# Molecular recognition between a nanobody and a LuxR family regulator

The target is a LuxR family transcriptional regulator from Pseudomonadota, possibly a single domain of it: MLSFADSTNPLVHDDVYALWDRLAEFSAGDGDVALSHLLTTLCAMVEAQNALWAVVVRLPSLAPKDPLFGWRPRLVRLLNPVPAMVASVQEQYDTLWSGHVDSSHVVAASGNEPFCANLLFEAMPAEWFEGEHYRRHYLEVGHGDSIQVRCSLNDDVRIHLFVFRDVRAPRFSAPDLERLGFV

The starting nanobody, numbered sequentially along its chain, is: QVQLVESGGGLAKPGGSLRLSCVATGTTFKHSLMGWYRQAPGKDRELVAEIISSGITNYADSVKGRFTISRDDAKNAVYLQMSDLKSEDTAVYYCNIEKFIVTDNYGRLVDYWGQGTRVTVSS

In silico complex, binder last:
């Protein structure tokens, strides 16, 4: 194949897709050391300090009327579960069923691409960062930025991955997405 | 401790009506998916109706147009209005809440169930 080329980082593009394939294989409720290792590896690739892995399922009967298109988390695993992060995730997931979702939740659920990623500072408008949601669920947790990755397993099941950088770290950018195998 | 208490079951004639109630203690319905399930003798438990706090509902095909689920967050209650009852509606009816619970590095949906209320529809 004429078009194959290696990346400039320690992991080539084909290797990163093998990591994504491994992440898609993990089941609900797995206290698996291997999952924590894979999340740590992904964080190291993009100089992130924390991660959230979630299984998200579609409730098709709700989809036409629902601001999240029927998508709801079923399972979550936190890489570094500091108490502020645990509280933030519990609070956010409580509000998903209330219909008072944040615009970042809508962005995370939007679209049907089987494998895609969003940089937080590209996905959200500037005024969103002045709001309570960013302060409460990012800054107060100690996180300044994230990449959200979405991988479809089928029409009704997705994996969501967030990797986080600390408040004072540089923002994520296009080279970070390229290291994760995008664009 | 979470408790769900169903009431309002009983004997009905075909074409009749009943109203089931479910009241929770030890938790709130506000951030939950709530549902009614039923189990007839010798059969698996099946979904009858469900409602999320935004008011979006879902019904089993066998009860669409006959049953209505509703909620009252101030009373911490969910209801099932059953109309045009049929003999195949005979079952024990269970109230269910699904809540997402995060502890340490792990979170999942947790189901809470009531004790059930019997509905008998006989000619």
């Amino acid at each position: 194949m004429l078009s194959f080329a290696d990346s400039t980082n320690p992991l080539v593009h084909d290797d990163v897709y093998a990591l994504w394939d491994r992440l898609a294989e993990f089941s609900a409720g797995d206290g698996d050391v291997a999952l924590s290792h894979l999340l740590t590896t992904l964080c190291a690739m993009v100089e992130a300090q924390n991660a959230l892995w979630a299984v998200v399922v579609r409730l098709p009967s709700l989809a036409p009327k629902d601001p999240l298109f029927g998508w709801r988390p079923r399972l979550v695993r936190l890489l570094n579960p500091v108490p502020a992060m645990v509280a933030s995730v519990q609070e956010q997931y409580d509000t998903l069923w209330s219909g008072h979702v944040d615009s970042s939740h809508v962005v995370a659920a939007s679209g049907n691409e089987p494998f895609c990623a969003n940089l937080l500072f590209e996905a959200m408008p500037a005024e969103w960062f002045e709001g309570e949601h960013y302060r409460r669920h990012y800054l107060e947790v100690g996180h300044g930025d994230s990449i959200q990755v979405r991988c479809s397993l089928n029409d009704d099941v997705r994996i969501h991955l967030f990797v986080f950088r600390d408040v004072r770290a540089p923002r994520f950018s296009a080279p970070d997405l390229e290291r994760l195998g995008f664009v | 401790q979470v408790q769900l208490v169903e009431s309002g079951g009983g004997l009905a004639k075909p074409g009749g009506s009943l109203r089931l109630s479910c009241v929770a203690t030890g938790t709130t319905f506000k951030h939950s998916l709530m549902g009614w399930y039923r189990q007839a003798p010798g059969k698996d438990r099946e979904l009858v109706a469900e409602i999320i706090s935004s008011g979006i509902t879902n019904y089993a095909d066998s009860v669409k147009g006959r049953f209505t689920i509703s909620r009252d967050d101030a009373k911490n209650a969910v209801y099932l209005q059953m109309s045009d009852l049929k003999s195949e509606d005979t079952a024990v009816y269970y109230c269910n809440i699904e809540k997402f619970i995060v502890t340490d590095n792990y979170g999942r949906l947790v189901d809470y169930w009531g004790q059930g209320t019997r509905v008998t529809v006989s000619s």

All structures and binding effects described here are computed predictions, and none has been measured.

## CDR3 and the target strand

In round 1, the binder is changed by T57I, F100W and R108S, with no net effect predicted for binding. In CDR3, W100 keeps the phenylalanine's contacts with target P73 through V76, Q90 and Y93, and also reaches W97. S108 settles against target L75 as binder Y106 leaves it, while position 57 still only grazes target K65. The starting design remains the current lead.

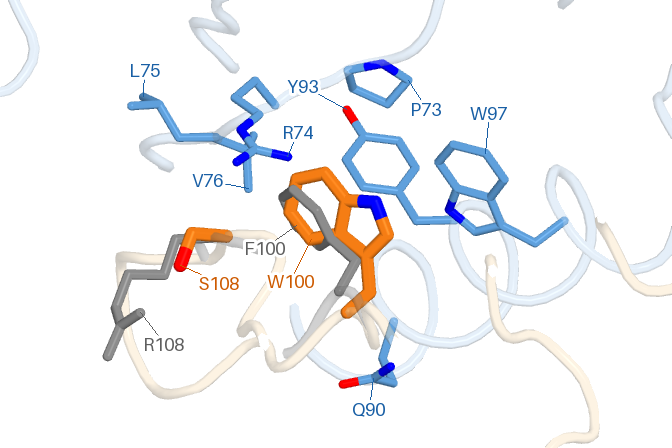
F100W and R108S near target L75, Y93 and W97, with old side chains gray, new ones orange and target residues blue. Dashes in these pictures mark polar contacts in a single prediction; the text goes by what most predictions agree on, which may be fewer bonds.

Against the current lead, the round 2 variant with L33V, N105K, G107D and R108K loses heavily on predicted affinity. It cannot be placed on the target with confidence. In the lead, binder L33 rests on target W97, and the backbones of N105 and G107 pair with target L78 and V76. An aspartate beside those nonpolar residues could be costly, but no single cause can be assigned.

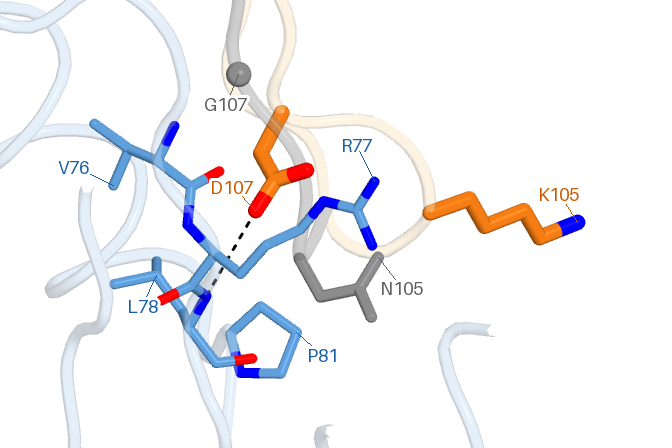
G107D and N105K beside target V76, R77, L78 and P81.

Round 3 tests S53K, D104I and N105F, and the predicted effect is unfavorable. I104 gains contact with target P81, and F105 lies against R77 and P81 while keeping its backbone bond to L78. In CDR2, however, K53 gives up the serine's hydrogen bond to the target S98 backbone, which may outweigh the added packing.

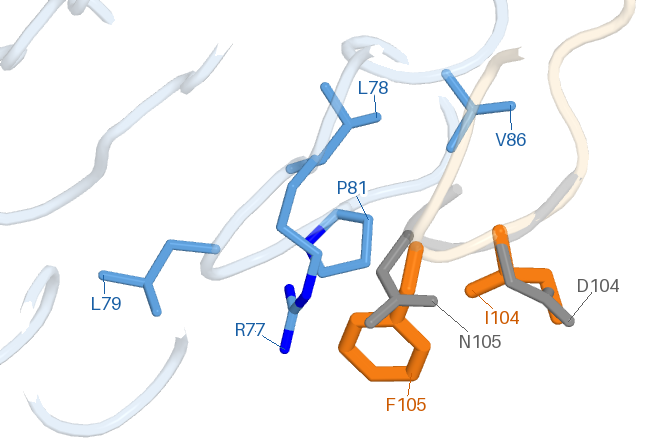
N105F and D104I near target R77, L78, P81 and V86.

## Around target Y93 and W97

Round 4 introduces L33I, T57D and I101M, and modelled binding stays about the same. I33 meets target W97 as leucine does, D57 loses a marginal contact with K65, and M101 only brushes Q90, like the isoleucine before it. Little changes at the interface, and none of the mutations is kept.

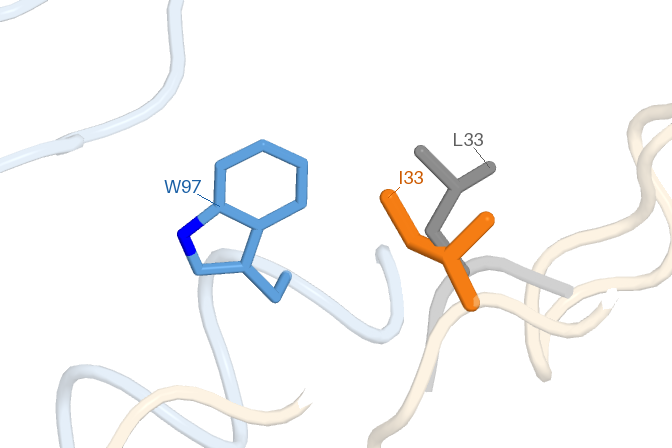
L33I beside target W97.

The round 5 variant, with F100L, D104E and L109Y, falls behind the current lead on predicted affinity. L100 retains target Q90 and Y93 but no longer reaches P73 through V76. Y109 hydrogen-bonds to target W97 but loses the backbone pairing with R74, and E104 stays peripheral. New salt bridges from binder E98 and K99 to target R74 and D94 apparently do not make up for the looser hold on the strand.

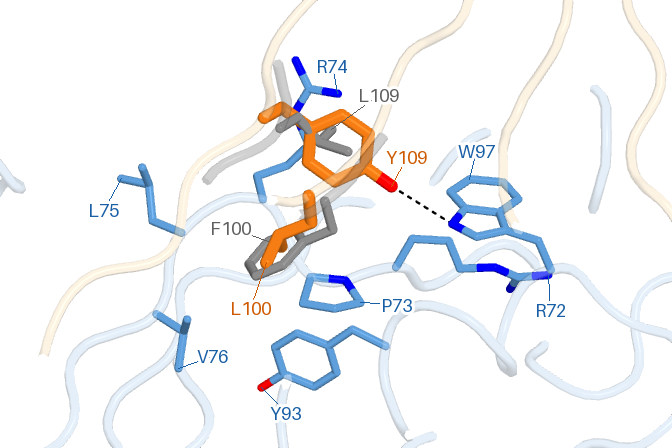
F100L and L109Y near target R74, V76, Y93 and W97.

For K30A, H31W, L33F and N105A in round 6, the computed verdict is neutral. In CDR1, W31 loses the histidine's hydrogen bond and packing at target D94, while A30 moves against that residue and F33 stays on W97. A105 preserves the bond to target L78, which needs only backbone atoms. Elsewhere, binder K99 gains a salt bridge to target D94 and L109 loses its pairing with R74, so gains and losses may cancel.

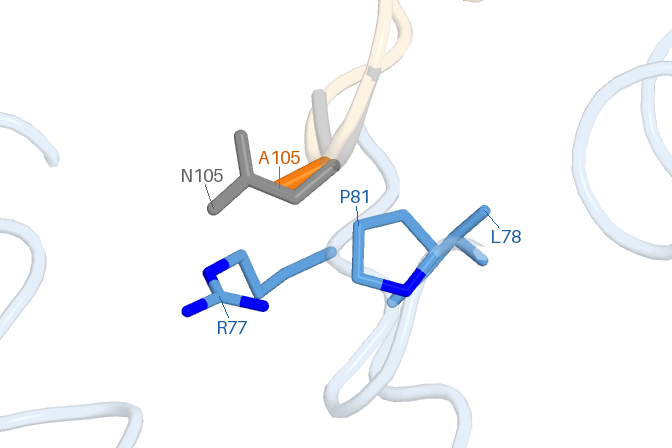
N105A beside target R77, L78 and P81.

## The CDR3 tip and its neighbors

Round 7 makes K30L, S32G and N105D, and the prediction is enhanced binding. L30 loses a faint contact with target S98, and G32, like serine, only skims W97. D105 keeps the backbone bond to target L78 and the packing on P81, but brings a negative charge close to target D32. Nearby target R77 might offset this, though the contacts do not explain the gain. This variant becomes the current lead.

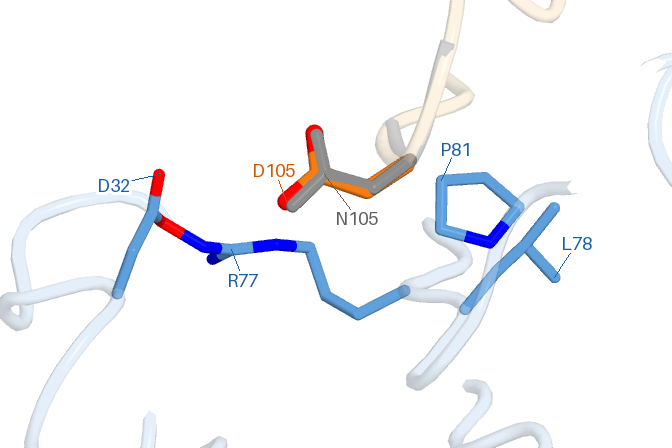
N105D near target D32, R77, L78 and P81.

Against that lead, the round 8 variant with N58G, D105E, Y106T and L109V wins on predicted affinity. The longer E105 adds packing on target R77, although it remains near target D32. T106 gives up most of the tyrosine's contact with target L75 and R77, and V109 preserves both backbone pairing and packing at R74. G58 withdraws from target S61 while binder E50 gains contact with L62, perhaps because there is more room. All four mutations are carried forward.

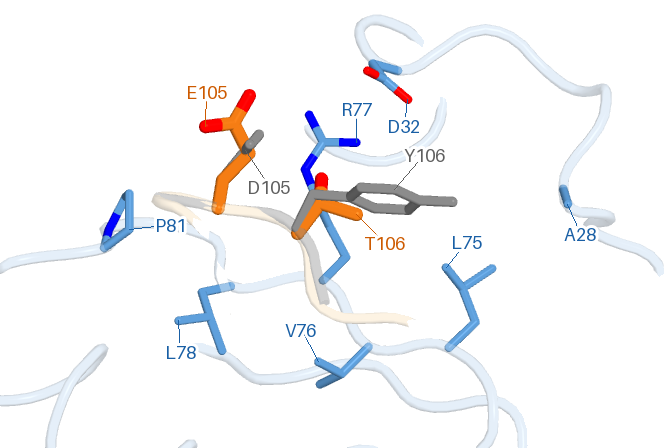
D105E and Y106T near target D32, L75, R77 and P81.

Round 9 evaluates S53R, G107M and V110Y, and the computed call is favorable. Glycine at 107 offers only a backbone bond to target V76. Methionine keeps it and extends a flexible, nonpolar side chain among target V76, L78, V86 and V89.

R53 trades the serine's hydrogen bonds to the target W97 backbone for packing on W97 and a bond to the D94 backbone, and binder I52 gains contact with target L62. Y110 makes no lasting contact. Positions 107 and 53 are thus the likelier contributors, although neither is tested alone. This variant is the new lead.

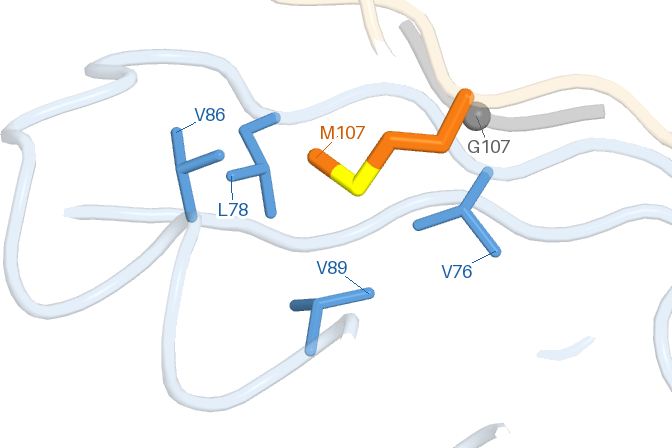
G107M among target V76, L78, V86 and V89.

## The hydrophobic patch by target V76

In round 10, the binder receives M107T, V109H and D111T, and predicted binding is severely impaired. T107 hydrogen-bonds to the target V76 backbone and touches Y93, but leaves the patch that methionine covers. H109 loses the backbone pairing with target R74, and T111 loses the aspartate's salt bridge to it. Binder R53 also releases target D94 and W97, so several attachments weaken together.

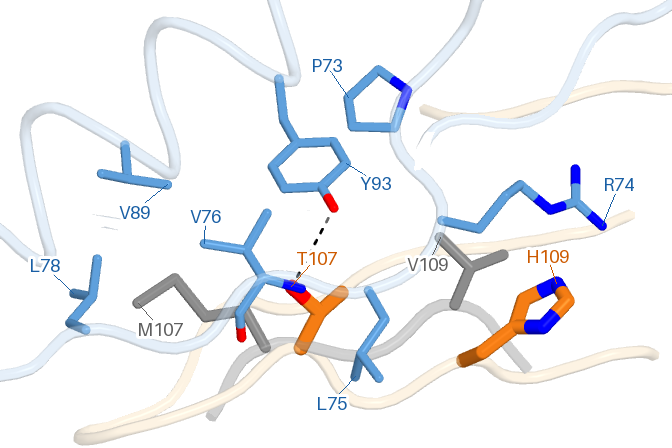
M107T and V109H near target R74, V76, L78 and Y93.

The round 11 variant, with I52V, R53H and M107L, trails the current lead widely on modelled affinity. The shorter V52 keeps target W97 but loses L62, and H53 lies on W97 and S98 without the bond to D94. L107 still contacts target V76, L78 and V89 but misses V86. These mutations look conservative, yet each shortens a side chain, which suggests that reach matters here.

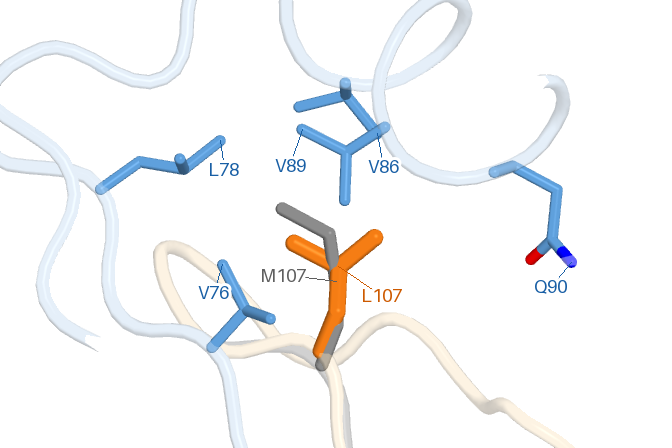
M107L among target V76, L78, V86 and V89.

Round 12 examines G32A, E105T and M107G, and the predicted effect is unfavorable. G107 and T105 keep their backbone bonds, but the patch loses the methionine and target R77 loses the glutamate's packing. A32 makes no lasting contact, and binder I52 and R53 lose contacts too. The setback is smaller than in round 11 even though the side chain at 107 is gone, a sign that this position alone does not set the outcome.

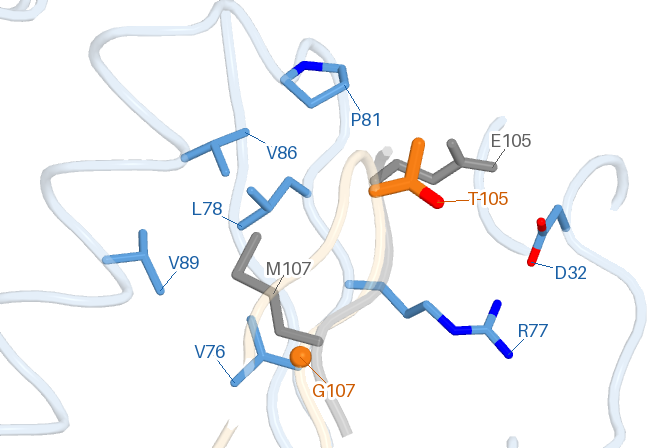
E105T and M107G near target R77, L78, V86 and V89.

## CDR2 and the target helix

Round 13 applies G32Q, R53Y, S54T and Y59D, and a large loss of binding is predicted. Y53 lies on target S98 in place of the arginine's contacts with D94 and W97. T54 keeps the packing on S98 but loses the backbone bond to W97. Binder Q32 and D59 touch the target only lightly, like their predecessors, so the loosened grip of CDR2 on this helix is a plausible cause.

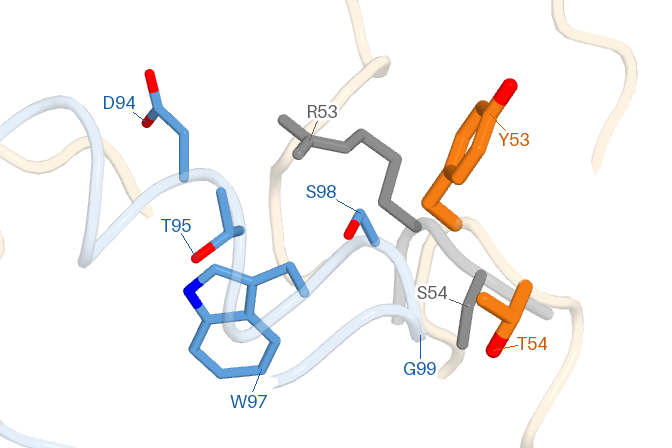
S54T and R53Y near target D94, W97 and S98.

## Contacts near target D32 and P81

Against the current lead, the round 14 variant with G32A, E105Y and T106I loses heavily on computed affinity. Y105 replaces the like-charge approach to target D32 with a hydrogen bond, and I106 packs against L75 and R77, both locally attractive changes. However, A32 makes no lasting contact, binder I52 leaves target L62, and R53 loses its bond to D94. Better contacts at one edge may come at the expense of the overall fit.

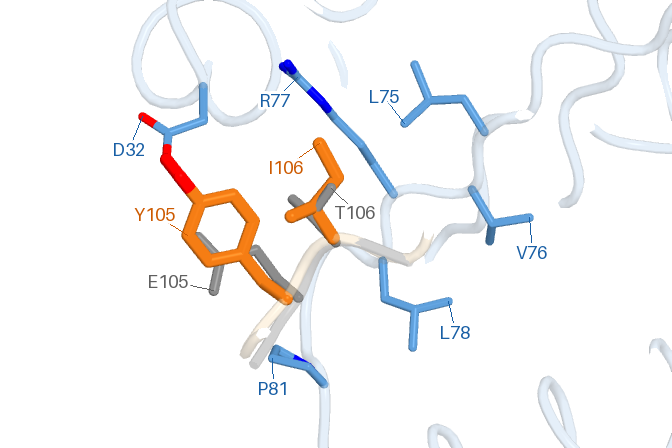
E105Y and T106I near target D32, L75, R77 and P81.

For G32L, R53Y, E105W and R108S in round 15, the prediction is strongly unfavorable. W105 hydrogen-bonds to target D32 and spreads over L35, R77 and L78, but leaves P81. Y53 scarcely meets the target helix, S108 loses the arginine's packing on L75, and L32 has no lasting contact. The large aromatic surface apparently cannot compensate.

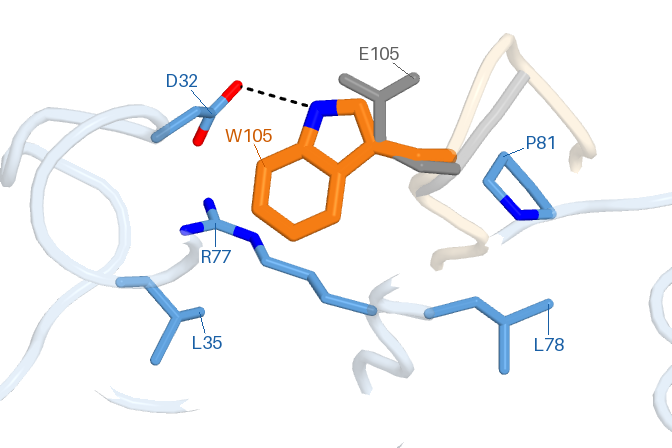
E105W near target D32, L35, R77 and L78.

Round 16 changes the binder by L33I, D104P and M107E, and modelled binding drops sharply. E107 keeps target V76 but loses L78, V86 and V89, as might be expected of a carboxylate facing nonpolar side chains. I33 holds target W97 but not L59, and P104 stays marginal to P81 and V86. Binder R53 again loses its bond to target D94.

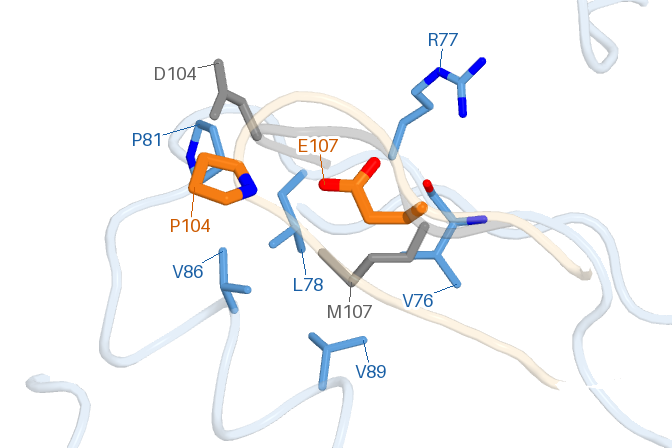
M107E and D104P near target V76, L78, P81 and V86.

With G32A, R53S and E105Y, the round 17 variant ranks far below the current lead on predicted affinity. S53 pairs with the target W97 backbone but lacks the bond to D94. Y105 keeps target P81 but forms its backbone bond with R77 instead of L78. A32 again has no lasting contact. Every variant that replaces binder G32 fares worse, possibly because CDR1 needs glycine's flexibility, though other mutations always accompany the change.

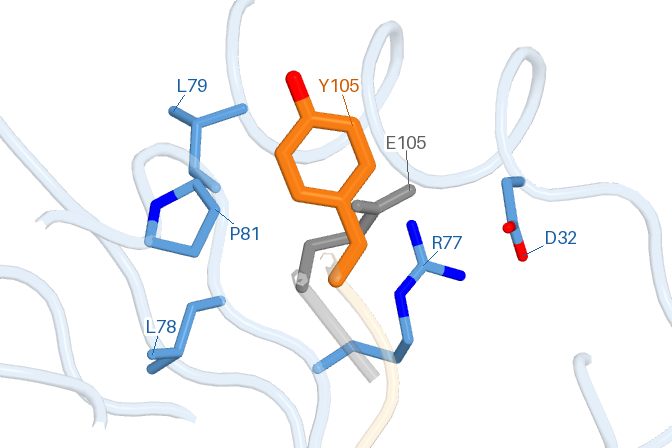
E105Y near target R77, L78 and P81.

Round 18 assesses I52R, E98T and E105D, and the computed call is strongly unfavorable. No reliable binding arrangement emerges. In the lead, I52 sits against the nonpolar target residues L62 and W97, and binder E98 hydrogen-bonds to target Y93. Since aspartate at 105 is accommodated in round 7, suspicion falls on the charge introduced at 52 or the shortened side chain at 98.

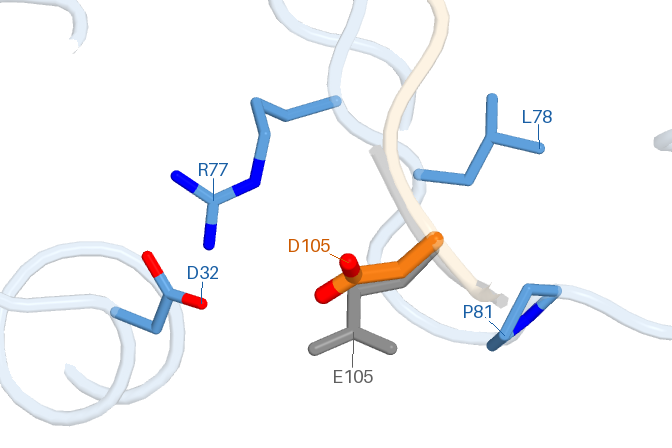
E105D near target D32, R77, L78 and P81.

## What the target asks of a binder

The best design overall comes from round 9. It carries K30L, S32G, S53R, N58G, N105E, Y106T, G107M, L109V and V110Y, has a confidently modelled interface, and is predicted to bind far better than the start.

Its sequence is: QVQLVESGGGLAKPGGSLRLSCVATGTTFLHGLMGWYRQAPGKDRELVAEIIRSGITGYADSVKGRFTISRDDAKNAVYLQMSDLKSEDTAVYYCNIEKFIVTDETMRVYDYWGQGTRVTVSS

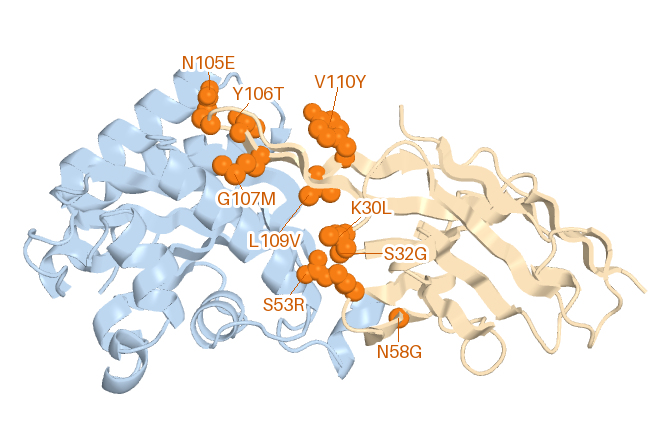
The whole final complex, with the target pale blue, the binder pale orange and side chains that differ from the start as orange spheres.

The predictions favor a CDR3 that pairs its backbone at 105, 107 and 109 with target L78, V76 and R74. Along this loop they favor a long, nonpolar methionine at 107, an acidic residue at 105, a compact aliphatic residue at 109 and an aspartate at 111 facing target R74. An aromatic ring at 100 and a glutamate at 98 engage target Y93.

Around target W97, they favor hydrophobic residues at binder positions 33 and 52, an arginine at 53 that reaches the target D94 backbone, and a serine at 54, with glycine retained at 32.

They disfavor polar, acidic or shorter replacements for M107, charge at 52, and aromatic residues at 53, 105 or 109. Because every round combines mutations, these preferences are inferences. The predictions most consistently favor keeping hold of the target's strand and its W97 helix together.